How does a protein grip a surface crowded with arginine? Each arginine ends in a positive charge that invites a salt bridge, but the charge sits on a long, flexible stalk that can also lie against hydrophobic side chains. A binder has to balance charge pairing with close packing, and pay for any water it strips from polar groups.

The target here is an elongation factor SelB fourth winged-helix domain-containing protein from a Chloroflexota bacterium, possibly just one domain of it. The binder is a 126-residue nanobody. All structures and outcomes below are computed, so each effect on binding is a model's prediction, not a measurement.

Target sequence: MRVSDGVAFTTDAYREMAERVSAHIRANGSVTLAEVRDILSTSRKYSQALLEHMDAERITRRVGDARVLRRG

Starting nanobody: DVQLVESGGGLVQAGGSLRVSCAASGRTFRRLVMGWFRQAPGKEREFVAAIEWSDGDTYYADSVKGRFTISRDSAKNTVYLQMNSLKPEDTAVYYCAANVKPDDDDDDPSNEEDYWGQGTQVTVSS

Predicted complex (target, then binder):
Amino acid sequence: MRVSDGVAFTTDAYREMAERVSAHIRANGSVTLAEVRDILSTSRKYSQALLEHMDAERITRRVGDARVLRRG
Amino acid sequence: DVQLVESGGGLVQAGGSLRVSCAASGRTFRRLVMGWFRQAPGKEREFVAAIEWSDGDTYYADSVKGRFTISRDSAKNTVYLQMNSLKPEDTAVYYCAANVKPDDDDDDPSNEEDYWGQGTQVTVSS
């Protein structure tokens, strides 16, 4: 279970949400916070926490207002 | 402070090509990623392309893949966007963006700073 700013995920929930976000990036090239909120039907706070954790695990790279999938 | 200055925008016919540049200047910094966004009138700013400074990995929005190429000249602190096969829907203000860190050896990711240029207009006529 992970916690960021009072947000927690189970490991299984994190993996599922991260894959859905990653699939969007593979199809479109990038994702925004607003798009993550729509994809996951969740709050801005939870969407931000997810993306920041994906950044910390080096799955995503933030570029300005967007995230892309890291290649390495 | 860090400043980003775009140049090379203009008017071009559909099917044509244009190259825009973004030069970084100001205080010493370590570049992490630089890229391009665009904003058409009445629309949200959208991601176009980015290049990772350390290894040159590139990223593109699906709408520009195969037509646009991002590149860099590390000696000049400059990133380029070569735009080929331009369409009227590519008309927008193109903004340069950079994620950087201060020029110390601190690897703390919370030290990342974001900078944006003022934009350069690209207009594609039919």
């Amino acid at each position: 279970m992970r916690v960021s700013d009072g947000v927690a995920f189970t490991t299984d929930a994190y993996r599922e949400m991260a894959e859905r976000v990653s699939a969007h990036i593979r199809a479109n090239g990038s994702v925004t916070l607003a798009e993550v909120r729509d994809i996951l039907s969740t709050s801005r706070k939870y969407s931000q926490a997810l993306l920041e954790h994906m950044d910390a695990e080096r799955i995503t790279r933030r570029v300005g207002d967007a995230r892309v999938l890291r290649r390495g | 402070d860090v400043q980003l200055v775009e140049s090379g925008g203009g008017l071009v016919q559909a099917g044509g090509s244009l190259r825009v540049s973004c030069a970084a200047s100001g205080r010493t910094f370590r570049r992490l990623v630089m890229g391009w966004f665009r904003q058409a009138p009445g629309k949200e700013r959208e991601f176009v392309a980015a290049i990772e400074w350390s290894d040159g990995d590139t990223y593109y929005a699906d709408s520009v893949k195969g037509r646009f190429t991002i590149s860099r000249d590390s000696a000049k602190n400059t990133v380029y966007l070569q735009m080929n096969s331009l369409k009227p829907e590519d008309t927008a203000v193109y903004y340069c963006a950079a994620n950087v860190k201060p020029d110390d050896d601190d690897d703390d990711p919370s030290n990342e700073e974001d900078y944006w240029g003022q934009g350069t207009q690209v207009t594609v006529s039919s």

Numbering runs sequentially along each chain, without any antibody scheme. The site centers on two target strands, R61 to V63 and R67 to L69, the turn between them, and a tail bearing R70 and R71. The nanobody meets it with both its framework and its three variable loops, the CDRs. Each candidate makes one or two replacements in the template, meaning the best design so far.

## Candidate 1: Y59F

Y59, in the nanobody's CDR2, rests against target V68 and R71. Y59F removes its hydroxyl, and the predicted binding is about the same as the template's.

F59 stays on V68 but leaves R71, which forms a salt bridge with nanobody D57. The hydroxyl appears dispensable. The template keeps its tyrosine.

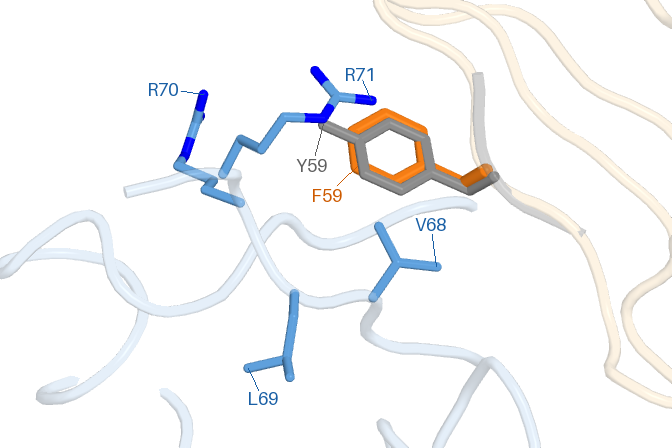
Y59F beside target V68, R70 and R71, with the old side chain in gray, the new one in orange and target residues in blue. Throughout, dashed lines are the polar contacts of just the one model drawn; the text follows the consensus of the predictions, so the two can differ.

## Candidate 2: V33Q

V33, in CDR1, packs against target R61 and V63. With V33Q, predicted binding weakens sharply.

The model cannot place this variant reliably, so there are no new contacts to read. A longer, polar side chain probably fits poorly where valine lies against another valine and an arginine. V33 stays.

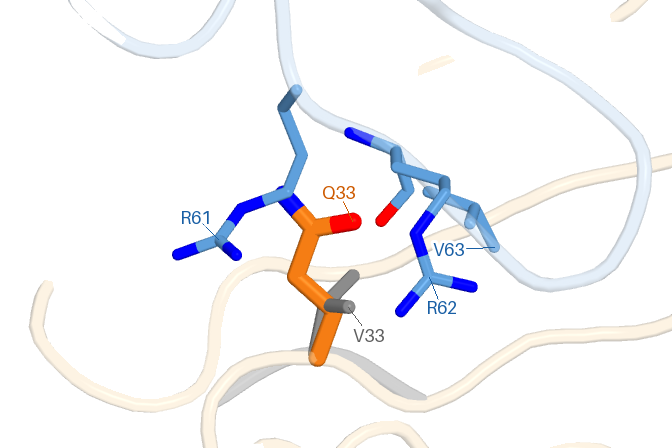
V33Q, laid onto the template's pose, near target R61, R62 and V63.

## Candidate 3: L32I and A50N

CDR1's L32 only grazes target R61, while CDR2's A50 sits against target V63. The variant carrying L32I and A50N is expected to bind far more weakly than the template.

No dependable binding geometry emerges. Asparagine may bring too much bulk and polarity up against V63, though this pair alone cannot assign blame. Neither replacement is kept.

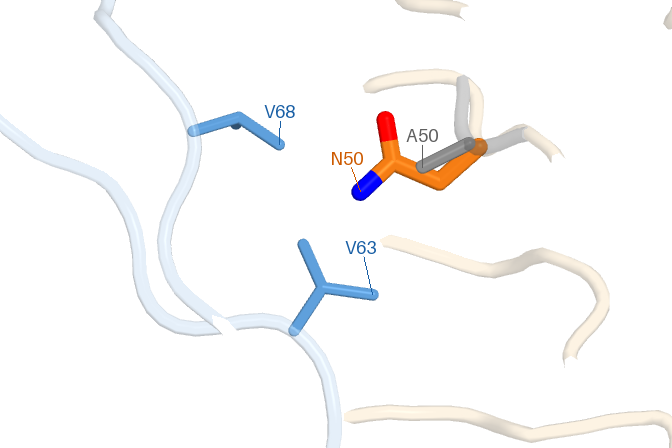
A50N, overlaid on the template's pose, with target V63 and V68.

## Candidate 4: L32I

Here L32I comes alone, moving the branch point of the side chain that skims target R61. In the model, this variant seems to bind about as strongly as the template, which remains unchanged.

I32 is just as peripheral. Elsewhere, nanobody Y59 loses touch with target R71, and nanobody E112 gives up its salt bridge to target R62. Since L32I is tolerated, A50N is the likely cause of the previous drop.

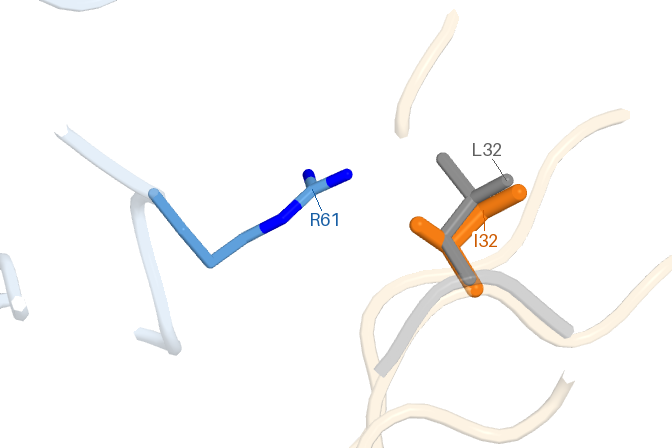
L32I next to target R61.

## Candidate 5: N99Y

N99, in CDR3, hydrogen-bonds to the target backbone at R62 and G64. N99Y swaps its small amide for an aromatic ring, and the variant is predicted to bind far more weakly.

Its position on the target becomes uncertain. A residue this close to the target's backbone plausibly has no room for a ring. N99 remains.

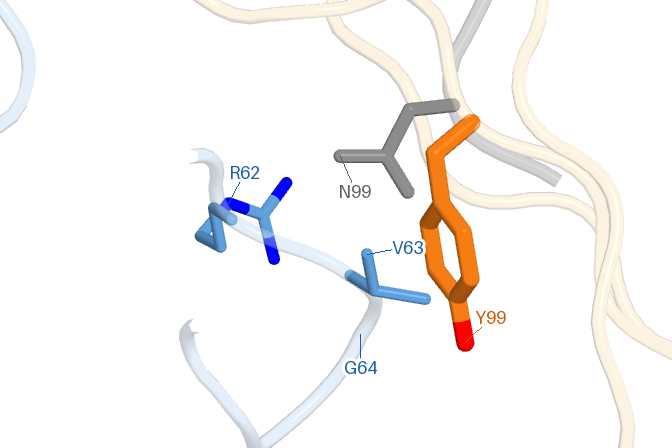
N99Y with target R62, V63 and G64.

## Candidate 6: L32Y

L32Y puts an aromatic ring where the nanobody's leucine brushes target R61. With this replacement, modelled binding holds steady, and the template is unchanged.

Y32 hardly reaches R61 either. Nanobody P109 picks up contact with target D55, while nanobody N99 loses its hydrogen bond to the R62 backbone. The extra bulk apparently finds nothing useful to cover.

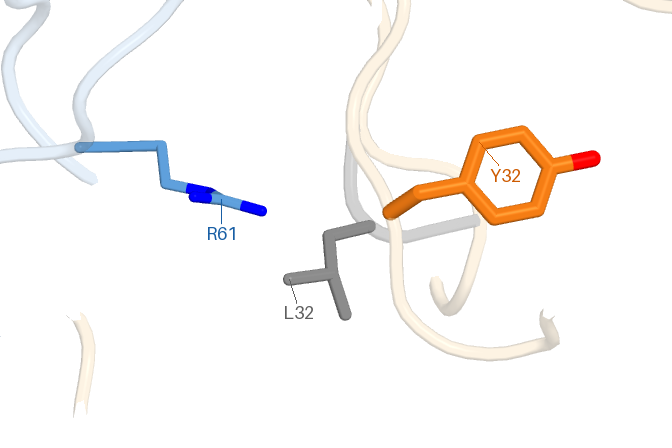
L32Y alongside target R61.

## Candidate 7: D114Y

D114, in CDR3, forms a salt bridge with target R62. The D114Y variant is expected to bind on par with the template.

Y114 lies against the target's turn at G64 and D65. In the nanobody framework, F37 loses contact with G64, D62 lets go of target N28, and E44 approaches the like-charged target E35. The new packing may offset these costs, and the salt bridge looks expendable. The replacement is not adopted.

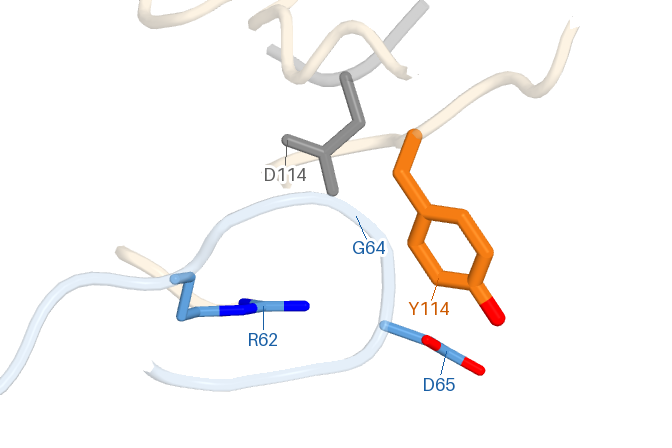
D114Y with target R62, G64 and D65.

## Candidate 8: D57L

D57, in CDR2, leans on target R71, and D57L removes its charge. The modelled variant appears to bind about as strongly as the template.

L57 leans on R71 too. The aspartate makes no salt bridge in this template, so a similarly sized hydrophobic residue can probably do the same job. D57 is retained.

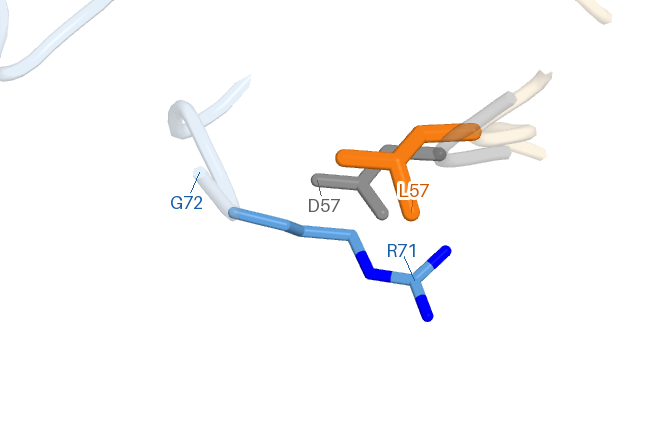
D57L near target R71 and G72.

## Candidate 9: N99L

N99L replaces the CDR3 amide that bonds to the backbone of target R62 and G64 with a nonpolar group of similar shape. Variant and template are predicted to bind about equally.

L99 trades the hydrogen bonds for packing on R62, and nanobody Y59 slips off target R71. Set beside tyrosine, this suggests that size matters more here than hydrogen bonding. The template keeps N99.

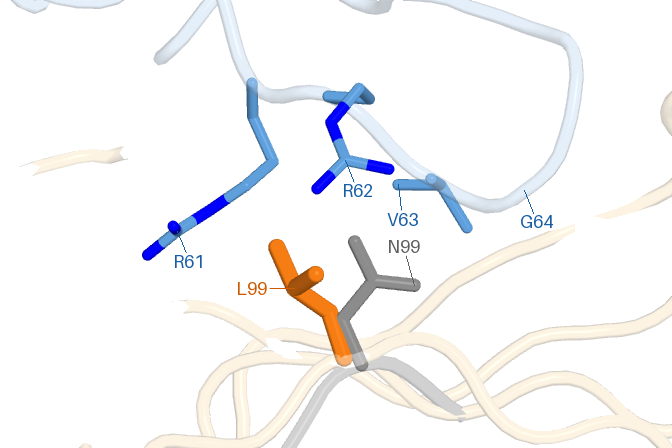
N99L against target R61 through G64.

## Candidate 10: V33E

V33E puts a negative charge on the CDR1 residue that touches target R61 and V63. With it, computed binding weakens drastically.

The model finds no convincing arrangement, despite the nearby arginine. Glutamate and glutamine fare alike, which suggests that this spot needs a compact hydrophobic group, whatever charge pairing is on offer. V33 stays.

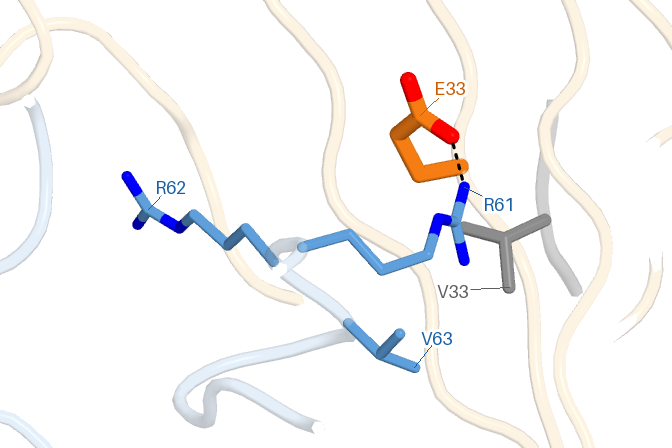
V33E, superimposed on the template's pose, with target R61, R62 and V63.

## Candidate 11: R31I and D114V

CDR1's R31 has no consistent contact with the target, and CDR3's D114 pairs with target R62. The variant with R31I and D114V is expected to bind more strongly, and it becomes the template.

I31 makes no lasting contact either. V114 settles against target G64, and both D114's and nanobody E112's salt bridges to R62 disappear. Valine may suit the exposed backbone of the glycine turn, and dropping R31 may ease repulsion from a positive surface. The two effects cannot be separated here.

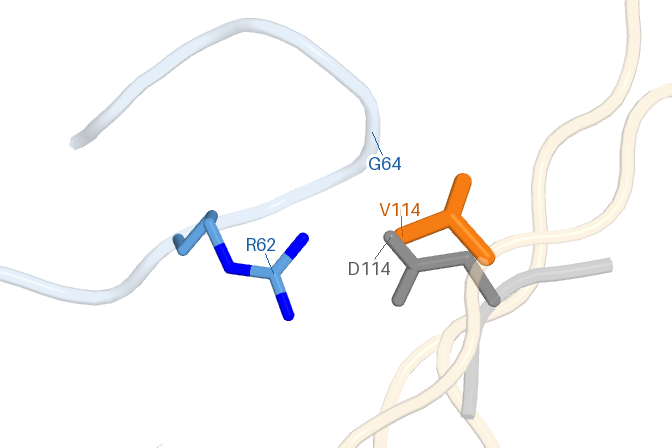
D114V beside target R62 and G64.

## Candidate 12: L32I and V114A

L32I again alters the nanobody residue at the fringe of target R61, while V114A trims the one resting on target G64. In the prediction, this variant binds far less strongly than the template.

No reliable complex is modelled. Because L32I was harmless earlier, suspicion falls on alanine being too short to cover the turn. However, L32I has not been tried alone beside I31, so it could contribute. Both are dropped.

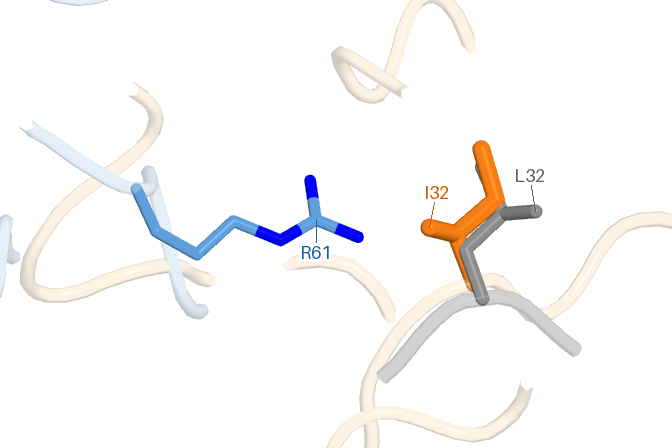
L32I, placed on the template's pose, near target R61.

## Candidate 13: N99D

N99D turns the CDR3 amide that bonds to the backbone of target R62 and G64 into a carboxylate. The variant is predicted to bind more weakly than the template.

D99 gains a salt bridge with R62 and keeps a hydrogen bond to G64, but loses the one to R62's backbone. Since neutral leucine was tolerated without either bond, the likelier problem is the cost of pulling a charge out of water. N99 stays.

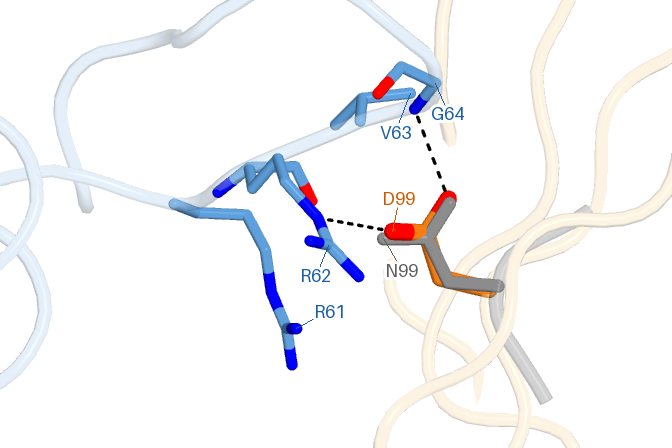
N99D among target R61, R62, V63 and G64.

## Candidate 14: Y59M

Y59M exchanges the CDR2 ring on target V68 and R71 for a flexible, nonpolar chain. With it, predicted binding improves, and this variant becomes the template.

M59 touches target R61, V68 and R70. Methionine can presumably bend between the arginines in a way that the rigid tyrosine and phenylalanine rings cannot. The rest of the nanobody adjusts: F47 shifts from target S30 to G29, N99 gains contact with V63, F37 leaves G64, and R45 loses its salt bridge to D65.

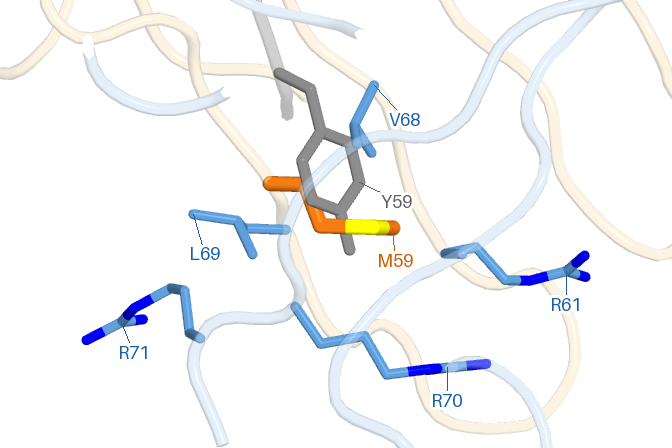
Y59M with target R61, V68, R70 and R71.

## Candidate 15: E52D and T58I

In the nanobody's CDR2, E52 now bridges to target R61 and R70, while T58 makes only glancing contact with R71. The variant with E52D and T58I is expected to bind on par with the template, so neither is carried forward.

D52 keeps both salt bridges, and I58 remains marginal. Nanobody L32 gains a backbone hydrogen bond to R61, and nanobody D55 and D57 both pair with target R58. These additions bring no clear benefit, perhaps because exposed charges are already well served by water.

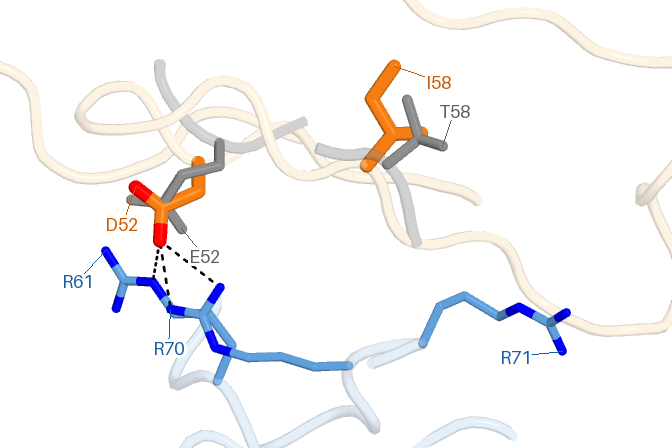
E52D and T58I near target R61, R70 and R71.

## Candidate 16: L32A

L32A shrinks the CDR1 side chain that grazes target R61 to a methyl group. The model suggests that this variant binds more strongly, making it the new template.

A32 is still barely in contact. Elsewhere, nanobody F37 returns to target G64, D57 forms a salt bridge with R70, and N99 hydrogen-bonds to the R62 backbone. Isoleucine and tyrosine brought no gain here on the starting design, so removing bulk may help indirectly, by letting neighboring residues settle.

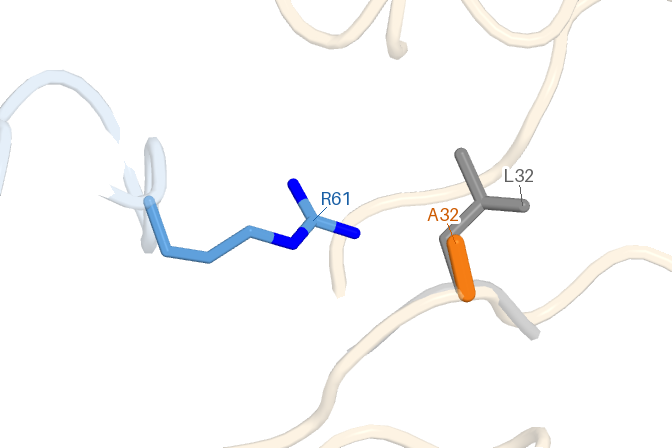
L32A next to target R61.

## Candidate 17: N111K

N111, in CDR3, scarcely touches target R62. N111K adds a positive charge, and the variant is predicted to bind about the same as the template.

K111 stays equally remote, probably far enough from the arginine to avoid much repulsion. Nanobody F37 loses its contact with target G64. The template keeps N111.

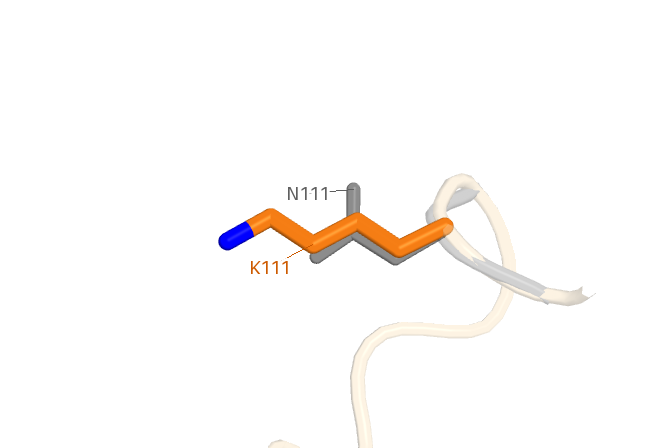
N111K, with no target residue close enough to be drawn.

## The resulting design

The best design overall is candidate 16, which carries R31I, L32A, Y59M and D114V. It is predicted to bind far more strongly than the starting nanobody, and its interface is modelled with confidence.

Final nanobody: DVQLVESGGGLVQAGGSLRVSCAASGRTFRIAVMGWFRQAPGKEREFVAAIEWSDGDTMYADSVKGRFTISRDSAKNTVYLQMNSLKPEDTAVYYCAANVKPDDDDDDPSNEEVYWGQGTQVTVSS

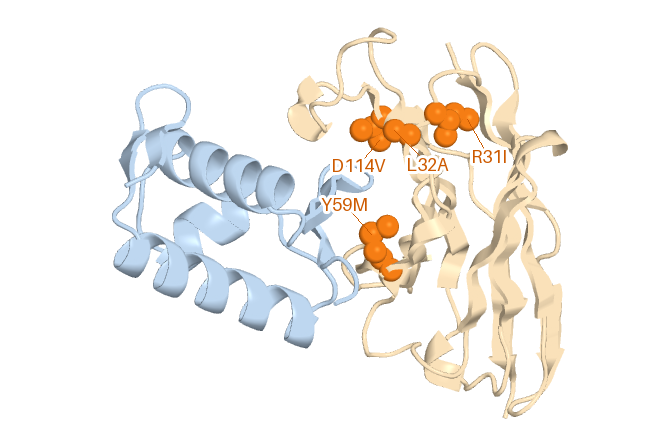
The final complex, with the target in pale blue, the nanobody in pale orange and side chains that differ from the start as orange spheres.

## What this target wants

The predictions favor a close-fitting hydrophobic center. Nanobody V33, F37 and A50 gather around target V63, and positions 33 and 50 appear to need small, nonpolar side chains. Framework F47 covers target V68, as does position 59, where flexible methionine does better than an aromatic ring. V114 and W116 cover the turn at target G64, although valine's benefit is only seen together with R31I.

Nanobody position 99 favors a neutral, medium-sized residue, with asparagine able to bond to the target's backbone. Position 32 does best with alanine, while 57 and 111 tolerate the replacements tried. Around the center, nanobody E52, D57 and E112 pair with target R61 and R70, and CDR3 residues 109, 110 and 112 hydrogen-bond to target R62.

The things to avoid are longer polar side chains against target V63, a large ring or a negative charge at nanobody position 99, and probably alanine at 114. Despite all the target's arginines, an extra salt bridge is no guarantee of a gain: the predictions favor acidic residues at the rim and snug, uncharged packing in the middle.